Nanobody substitutions against an Oscillospiraceae HIT family protein

Target, a HIT family protein from Oscillospiraceae: MKSAEPCMYCQEDNRLCELMLKVAKLDTSTVYLYRETSYPGRCVLAVNRHVHKLTELSEEERNGLFREVTLVAGAIISLYGPQHMNYLILGDKSPHLHVHLVPKYQDGKDWGSVFQMMPSPSKFLEDQEYSRQIALLRQELMGS

Starting nanobody, numbered sequentially rather than by an antibody scheme: EVQLVESGGGLVQAGGSLRLSCVASGISLENKLMAWYRQPPGNERDWVATIRLEKKYYADSVKGRFTVSRDNAKNTLYLQMNSLEPEDTATYYCWDVIRQIWGQGTLVTVSS

This is the structural model for those sequences.
Amino acid sequence: MKSAEPCMYCQEDNRLCELMLKVAKLDTSTVYLYRETSYPGRCVLAVNRHVHKLTELSEEERNGLFREVTLVAGAIISLYGPQHMNYLILGDKSPHLHVHLVPKYQDGKDWGSVFQMMPSPSKFLEDQEYSRQIALLRQELMGS
Amino acid sequence: EVQLVESGGGLVQAGGSLRLSCVASGISLENKLMAWYRQPPGNERDWVATIRLEKKYYADSVKGRFTVSRDNAKNTLYLQMNSLEPEDTATYYCWDVIRQIWGQGTLVTVSS
Repeated sequence: MKSAEPCMYCQEDNRLCELMLKVAKLDTSTVYLYRETSYPGRCVLAVNRHVHKLTELSEEERNGLFREVTLVAGAIISLYGPQHMNYLILGDKSPHLHVHLVPKYQDGKDWGSVFQMMPSPSKFLEDQEYSRQIALLRQELMGS
Repeated sequence: EVQLVESGGGLVQAGGSLRLSCVASGISLENKLMAWYRQPPGNERDWVATIRLEKKYYADSVKGRFTVSRDNAKNTLYLQMNSLEPEDTATYYCWDVIRQIWGQGTLVTVSS
């Protein structure tokens, strides 16, 4: 991609909405709840500025991003109760810098191994449950 | 096998109260993210309440009238429903949010 447009994170268009739903915009990043629910509570944080690499962030942006990763992970832990969080930064196919926060459960999928980026078969919730979980995540973020 | 079984529904007059129970087997409800939903006749399921540990969340339509709670010794989730209105008529379900398991539901009918 030769420019920031049409980046799905920048545009927040149907491509993004088919994968994840906005939870909140924070100072450095925007938090999304992932639609595929094999790892309940999986979120993505996308940096608010269109950058591709960690090395392009200023010190303030790096500190802000990791503060927000910790804040959101805390909200996920408080709400969903996973036994461990996985964190992954990629960008080969979607270069806008983003972090996957993937909750893992001892009796759940892939405990002890690498989570699947695109699980097969995919699992989805009913629509009203996404709205519910987003509202609860927002409340957890405000209370931390 | 994990099962959730609701009970306590029935016919009640407007202004009345009911307490619903959801008994879990195969898992402990302690520390689990649990919810109550309801499905009015001919309509979609609506969220009612969610609980984890000491945190409780309610839909605006039931706030102040309904209370969700859990008894860990009995492995039972409760929904205390006060000041019932005809609009509360629905089948009520408990829901294990993480395991994505529904109970079979219990019918509440509120007459005017």

All structures and binding effects here are computed predictions, not measurements.

1. The binder takes R to Y at position 52 in CDR2 and V to F at position 97 in CDR3. R52 hydrogen-bonds to the target's S78 backbone and rests against L79 and Y80, while V97 grazes target E129 and Q133. The pair is predicted to hurt binding badly. The model cannot place this variant reliably, and neither substitution can be blamed separately.

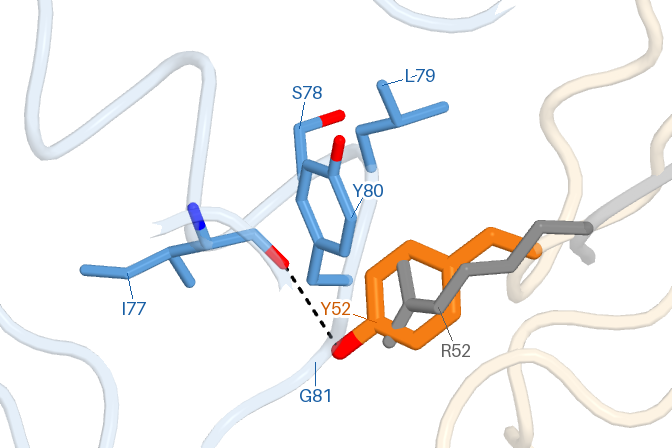
R to Y at position 52 beside target I77 to G81, with the old side chain gray, the new one orange and the target blue. Here and below, any dashes link polar atoms that lie close in one sampled model; the discussion ignores those that don't recur across predictions.

2. Q to L at position 100 replaces a CDR3 residue that hydrogen-bonds to target T37 and lies against L125. This binder is likely on par with the best design so far, still the starting sequence. L100 only brushes target T37, K123 and L125, which suggests that the hydrogen bond is dispensable.

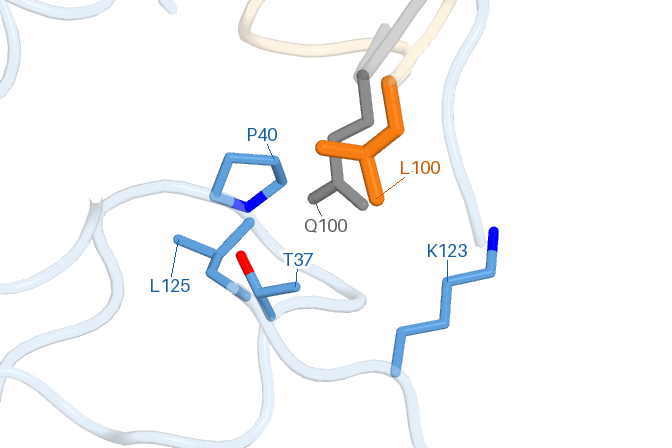
Q to L at position 100, near target T37, K123 and L125.

3. R to Y at position 52 comes alone, removing the arginine that meets target S78, L79 and Y80. With it in place, predicted binding is far weaker than for the starting design. No dependable binding geometry emerges. This substitution suffices for a large loss, perhaps because a rigid, neutral ring fits poorly at the end of this target helix.

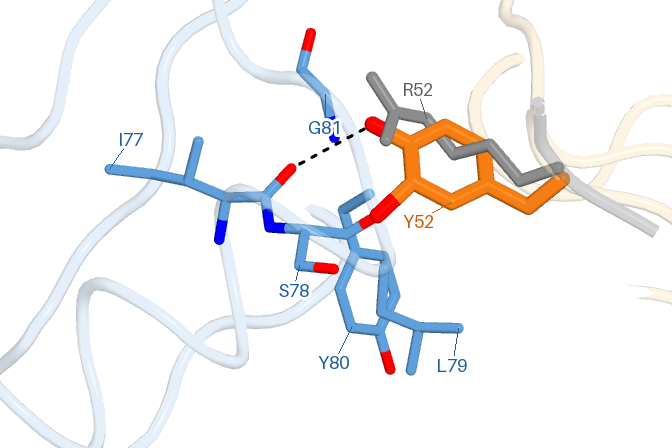
R to Y at position 52, near target S78, L79 and Y80.

4. I to S at position 98 shrinks a CDR3 side chain nestled against target P40, Y80 and Y105. Modelled binding is probably indistinguishable from that of the starting design. S98 keeps only Y105, but binder W47 and W95 gain hydrogen bonds to target Q128 and E129, respectively, which may compensate.

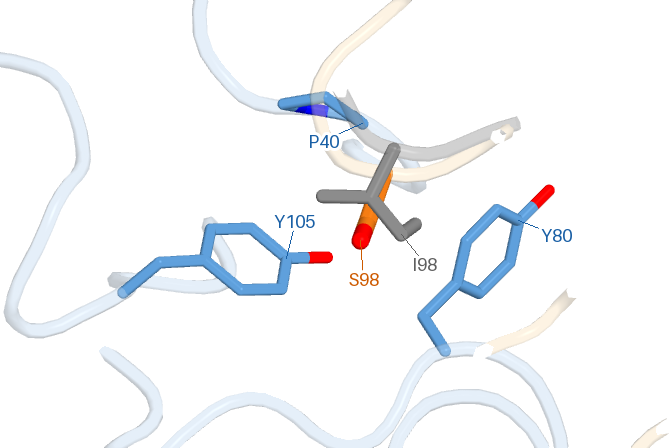
I to S at position 98, near target P40, Y80 and Y105.

5. The binder is modified through L to F at position 33 in CDR1 and K to R at position 55 in CDR2. L33 touches target L79 and Y80, while K55 hydrogen-bonds to target S78 and forms a salt bridge with E140. Predicted affinity holds steady. F33 additionally reaches target Q133 and L136, whereas R55 only skims E140, so a gain and a loss may cancel.

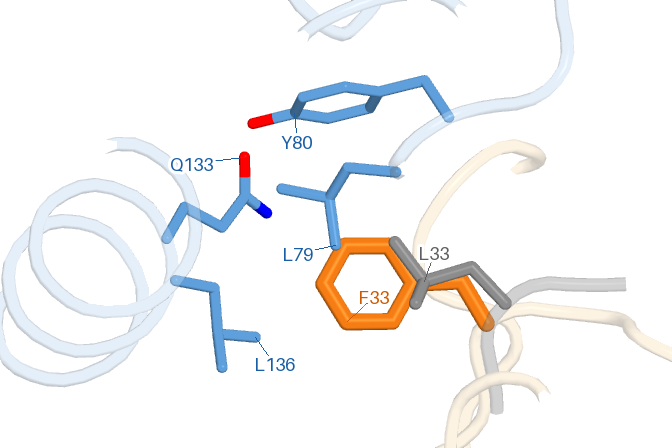
L to F at position 33, near target L79, Y80, Q133 and L136.

6. Q to W at position 100 exchanges the glutamine contacting target T37 and L125 for a large ring. The variant shows poorer predicted binding than the starting design. Its placement is uncertain, but since leucine is tolerated here, bulk is a likelier cause than the missing amide.

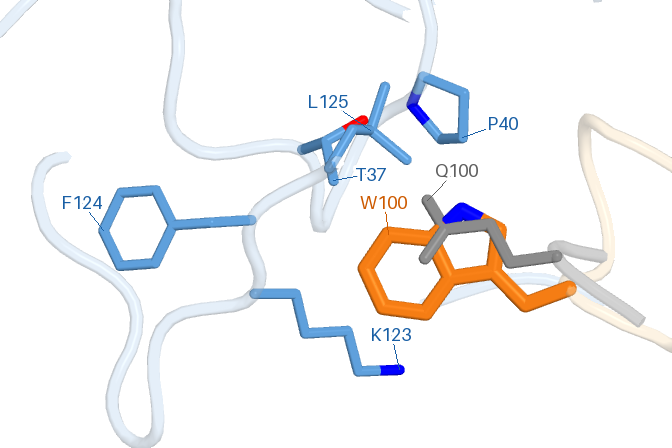
Q to W at position 100, near target T37, P40 and L125.

7. Consider R to K at position 52, where arginine bonds to the target's S78 backbone and touches L79 and Y80. The substitution is not expected to change binding. K52 retains only L79, and binder W47 gains a backbone hydrogen bond to target Q128. A flexible, positive side chain may matter more than the S78 bond, since the exposed carbonyls at a helix's C-terminal end favor positive charge.

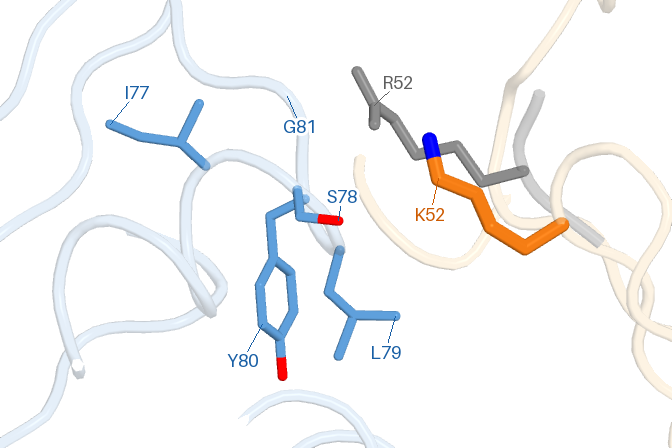
R to K at position 52, near target S78, L79 and Y80.

8. K to R at position 55 accompanies I to T at position 98. K55 engages target S78 and E140, and I98 sits against target P40, Y80 and Y105. The prediction is a better binder than the starting design, and both substitutions carry forward. R55 and T98 preserve those contacts. Binder K32 gains a salt bridge to target D107, W95 bonds to target E129, and Y57 trades target Q139 for L79. These shifts may explain the gain, but neither substitution earns the credit alone.

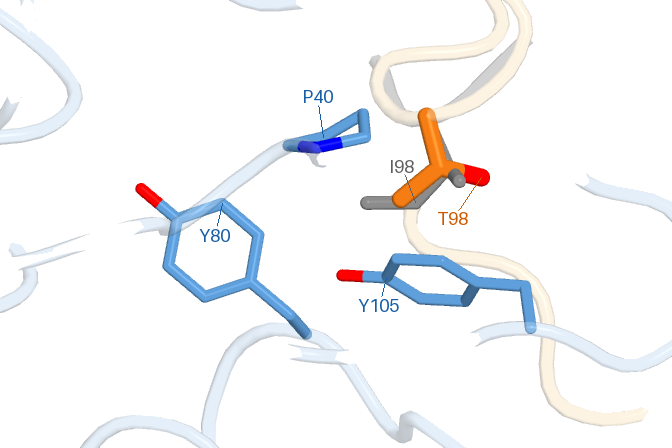
I to T at position 98, near target P40, Y80 and Y105.

9. R to H at position 52 is paired with R to K at position 55. R52 now hydrogen-bonds to the target backbone at I77, S78 and L79, and R55 engages target S78 and E140. With both substitutions in place, computed binding is far weaker than for the best design so far. H52 bonds only to S78, K55 keeps just the E140 salt bridge, and binder W95 loses target E129. A short, mostly neutral histidine may serve the helix end poorly, though its effect is not isolated.

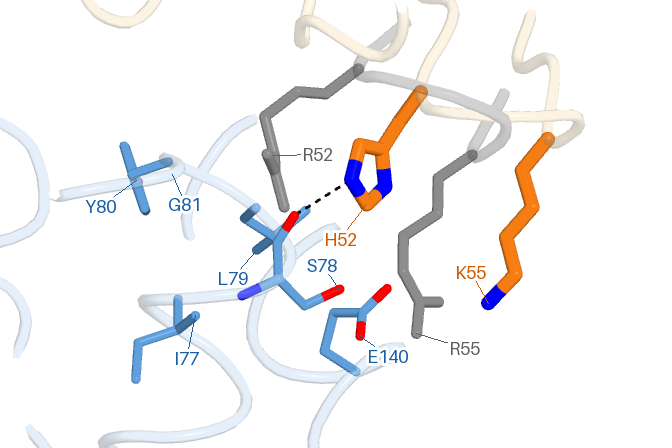
R to H at position 52 and R to K at position 55, near target I77 to G81 and E140.

10. R to V at position 55 removes the side chain that bonds to target S78 and pairs with E140. Modelled binding is probably looser than for the best design so far. V55 makes no lasting contact, and binder R52 loses its bonds to target I77 and L79. Valine presumably lacks the reach and charge that E140 favors.

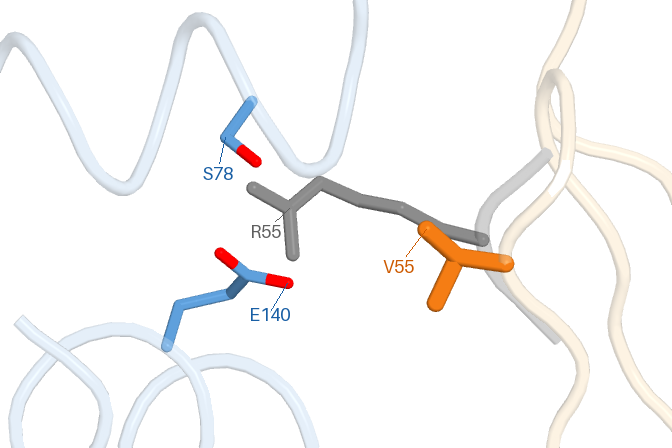
R to V at position 55, near target S78 and E140.

11. The binder changes through T to K at position 50 in CDR2 and R to H at position 99 in CDR3. T50 lies against target L136, and R99 forms a salt bridge with target D107. Predicted affinity falls sharply. No trustworthy complex results, so contacts cannot explain the loss or divide it between the substitutions.

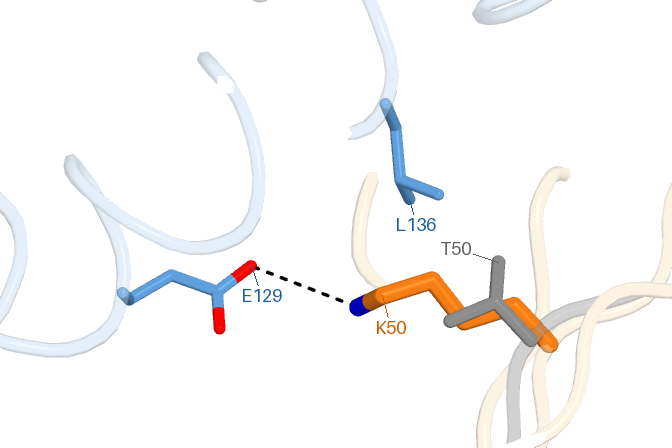
T to K at position 50, near target E129 and L136.

12. R to G at position 99 deletes the side chain paired with target D107. The variant shows better predicted binding and becomes the best design so far. G99 has no persistent contact, binder K32 also loses D107, and R52 loses its bonds to target I77 and L79. The contacts do not explain the gain, though glycine might let CDR3 bend more comfortably.

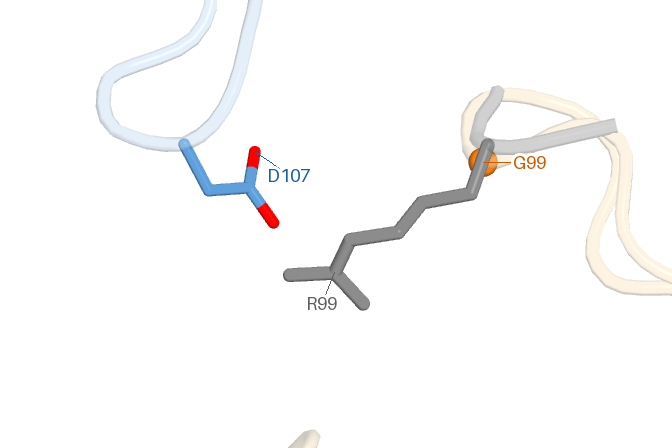
R to G at position 99, near target D107.

13. Take L to F at position 33 on its own, where leucine rests against target L79 and Y80. It leaves predicted binding about unchanged and is not kept. F33 adds target L136 and binder R52 regains its backbone bonds, but binder Y57 loses its hydrogen bond to target E140. The changes seem to balance.

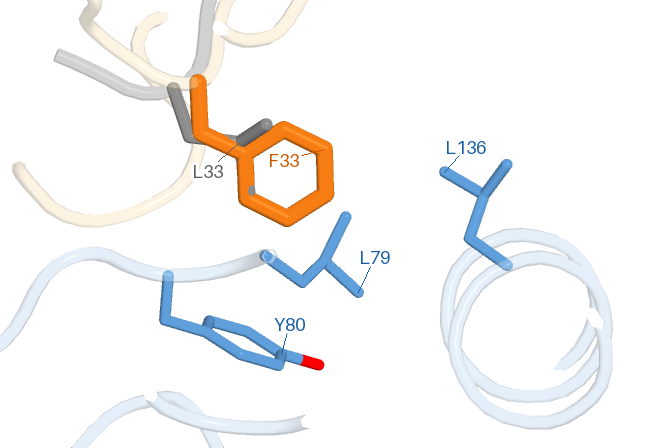
L to F at position 33, near target L79, Y80 and L136.

14. R to N at position 55 joins Y to F at position 57 in CDR2. R55 engages target S78 and E140, while Y57 touches target L136 and hydrogen-bonds to E140. This is expected to be a much poorer binder than the best design so far. N55 scarcely reaches E140, and F57, lacking the hydroxyl, keeps only L136. Losing both partners of that carboxylate is a plausible cause, with each substitution's share unknown.

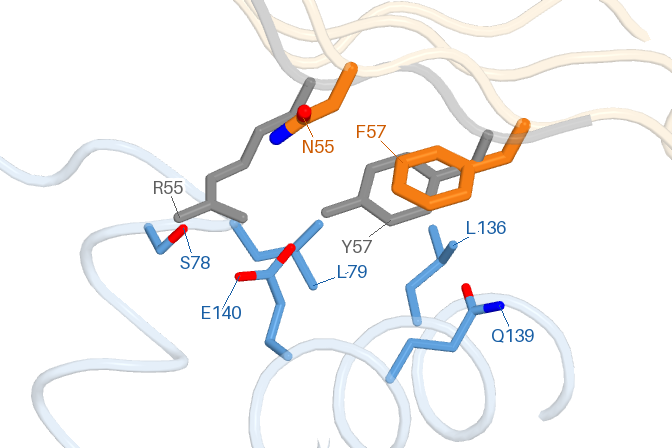
R to N at position 55 and Y to F at position 57, near target S78, L136 and E140.

15. W to Y at position 95 alters a CDR3 ring that lies against target E129 and hydrogen-bonds to it. With tyrosine in place, computed binding is about the same as for the best design so far, and W95 stays. Y95 still touches E129 without the bond, so aromatic packing may be enough here.

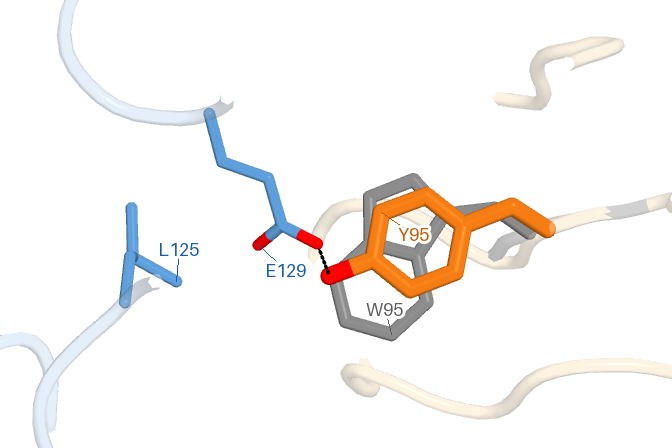
W to Y at position 95, near target L125 and E129.

16. R to Y at position 52 is now made alongside the retained R55, T98 and G99. R52 here bonds to the target's S78 backbone and touches Y80 and G81. Modelled binding is probably far looser than for the best design so far. The variant again finds no convincing position, consistent with a ring suiting this site poorly in either background.

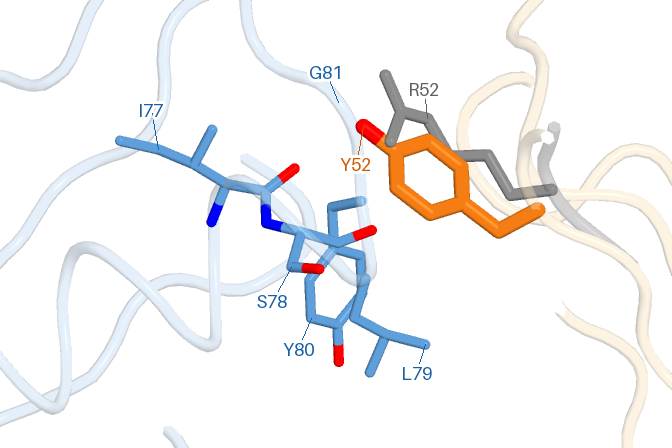
R to Y at position 52, laid onto the earlier design's pose beside target I77 to G81.

17. The binder is modified through L to S at position 33, replacing the hydrophobic side chain against target L79 and Y80. Predicted affinity rises, and the substitution carries forward. S33 hydrogen-bonds to the L79 backbone. Binder Y37 now touches target R132, T50 bonds to that same arginine, and V97 meets target Y80, although R55 loses its bond to target S78. A small polar residue may let the surfaces settle closer.

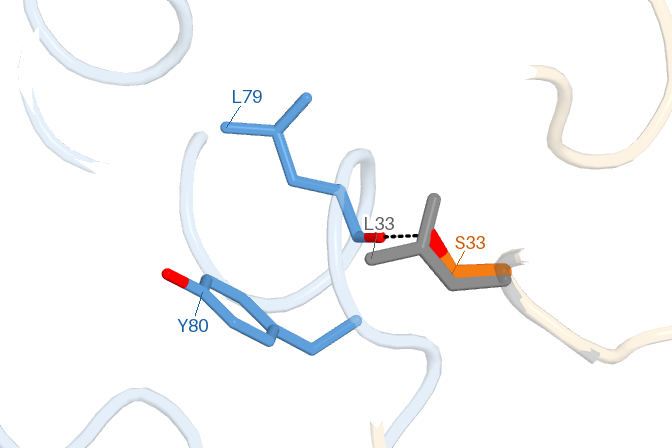
L to S at position 33, near target L79 and Y80.

18. V to I at position 97 enlarges a side chain lying against target Y80 and R132. The variant shows far poorer predicted binding than the best design so far. I97 keeps only Y80. Binder Y37 and T50 lose R132 and W95 loses target L125, while E44 gains a bond to target Q128. The extra carbon may wedge a snug interface apart.

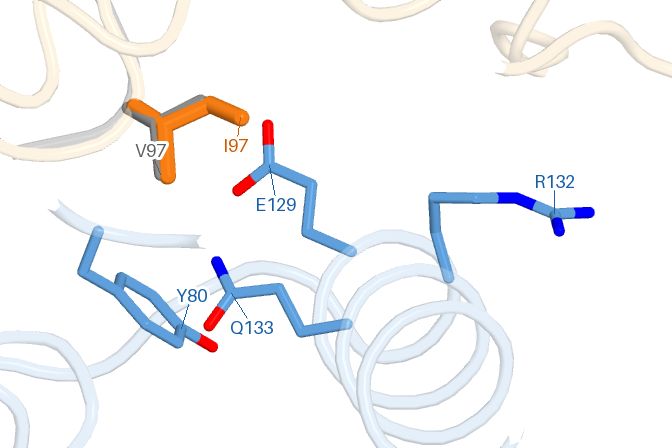
V to I at position 97, near target Y80 and R132.

The overall best is variant 17, predicted to bind far better than the start. It carries L to S at position 33, K to R at position 55, I to T at position 98 and R to G at position 99.

Final sequence: EVQLVESGGGLVQAGGSLRLSCVASGISLENKSMAWYRQPPGNERDWVATIRLERKYYADSVKGRFTVSRDNAKNTLYLQMNSLEPEDTATYYCWDVTGQIWGQGTLVTVSS

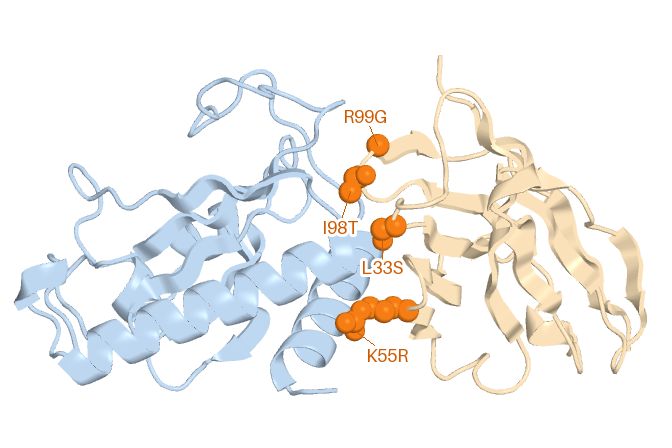
The final complex, with the target pale blue, the binder pale orange and the substituted side chains as orange spheres.

The predictions favor a flexible, positive side chain at binder position 52, facing the helix end at target I77 to G81. Target E140 is best served by a long, positive residue at position 55 together with the hydroxyl of binder Y57. Small residues suit the center: serine at 33 for the target's L79 backbone, and valine at 97 against target Y80 and R132. Around them, binder Y37, W47, T50 and an aromatic residue at 95 cover the target helix bearing E129, R132 and L136.

In CDR3, threonine at 98 fits against target P40, Y80 and Y105, glycine is favored over a salt-bridging arginine at 99, and position 100 accepts glutamine or leucine. The predictions disfavor tyrosine at 52, short neutral residues at 55, added bulk at 97 and tryptophan at 100.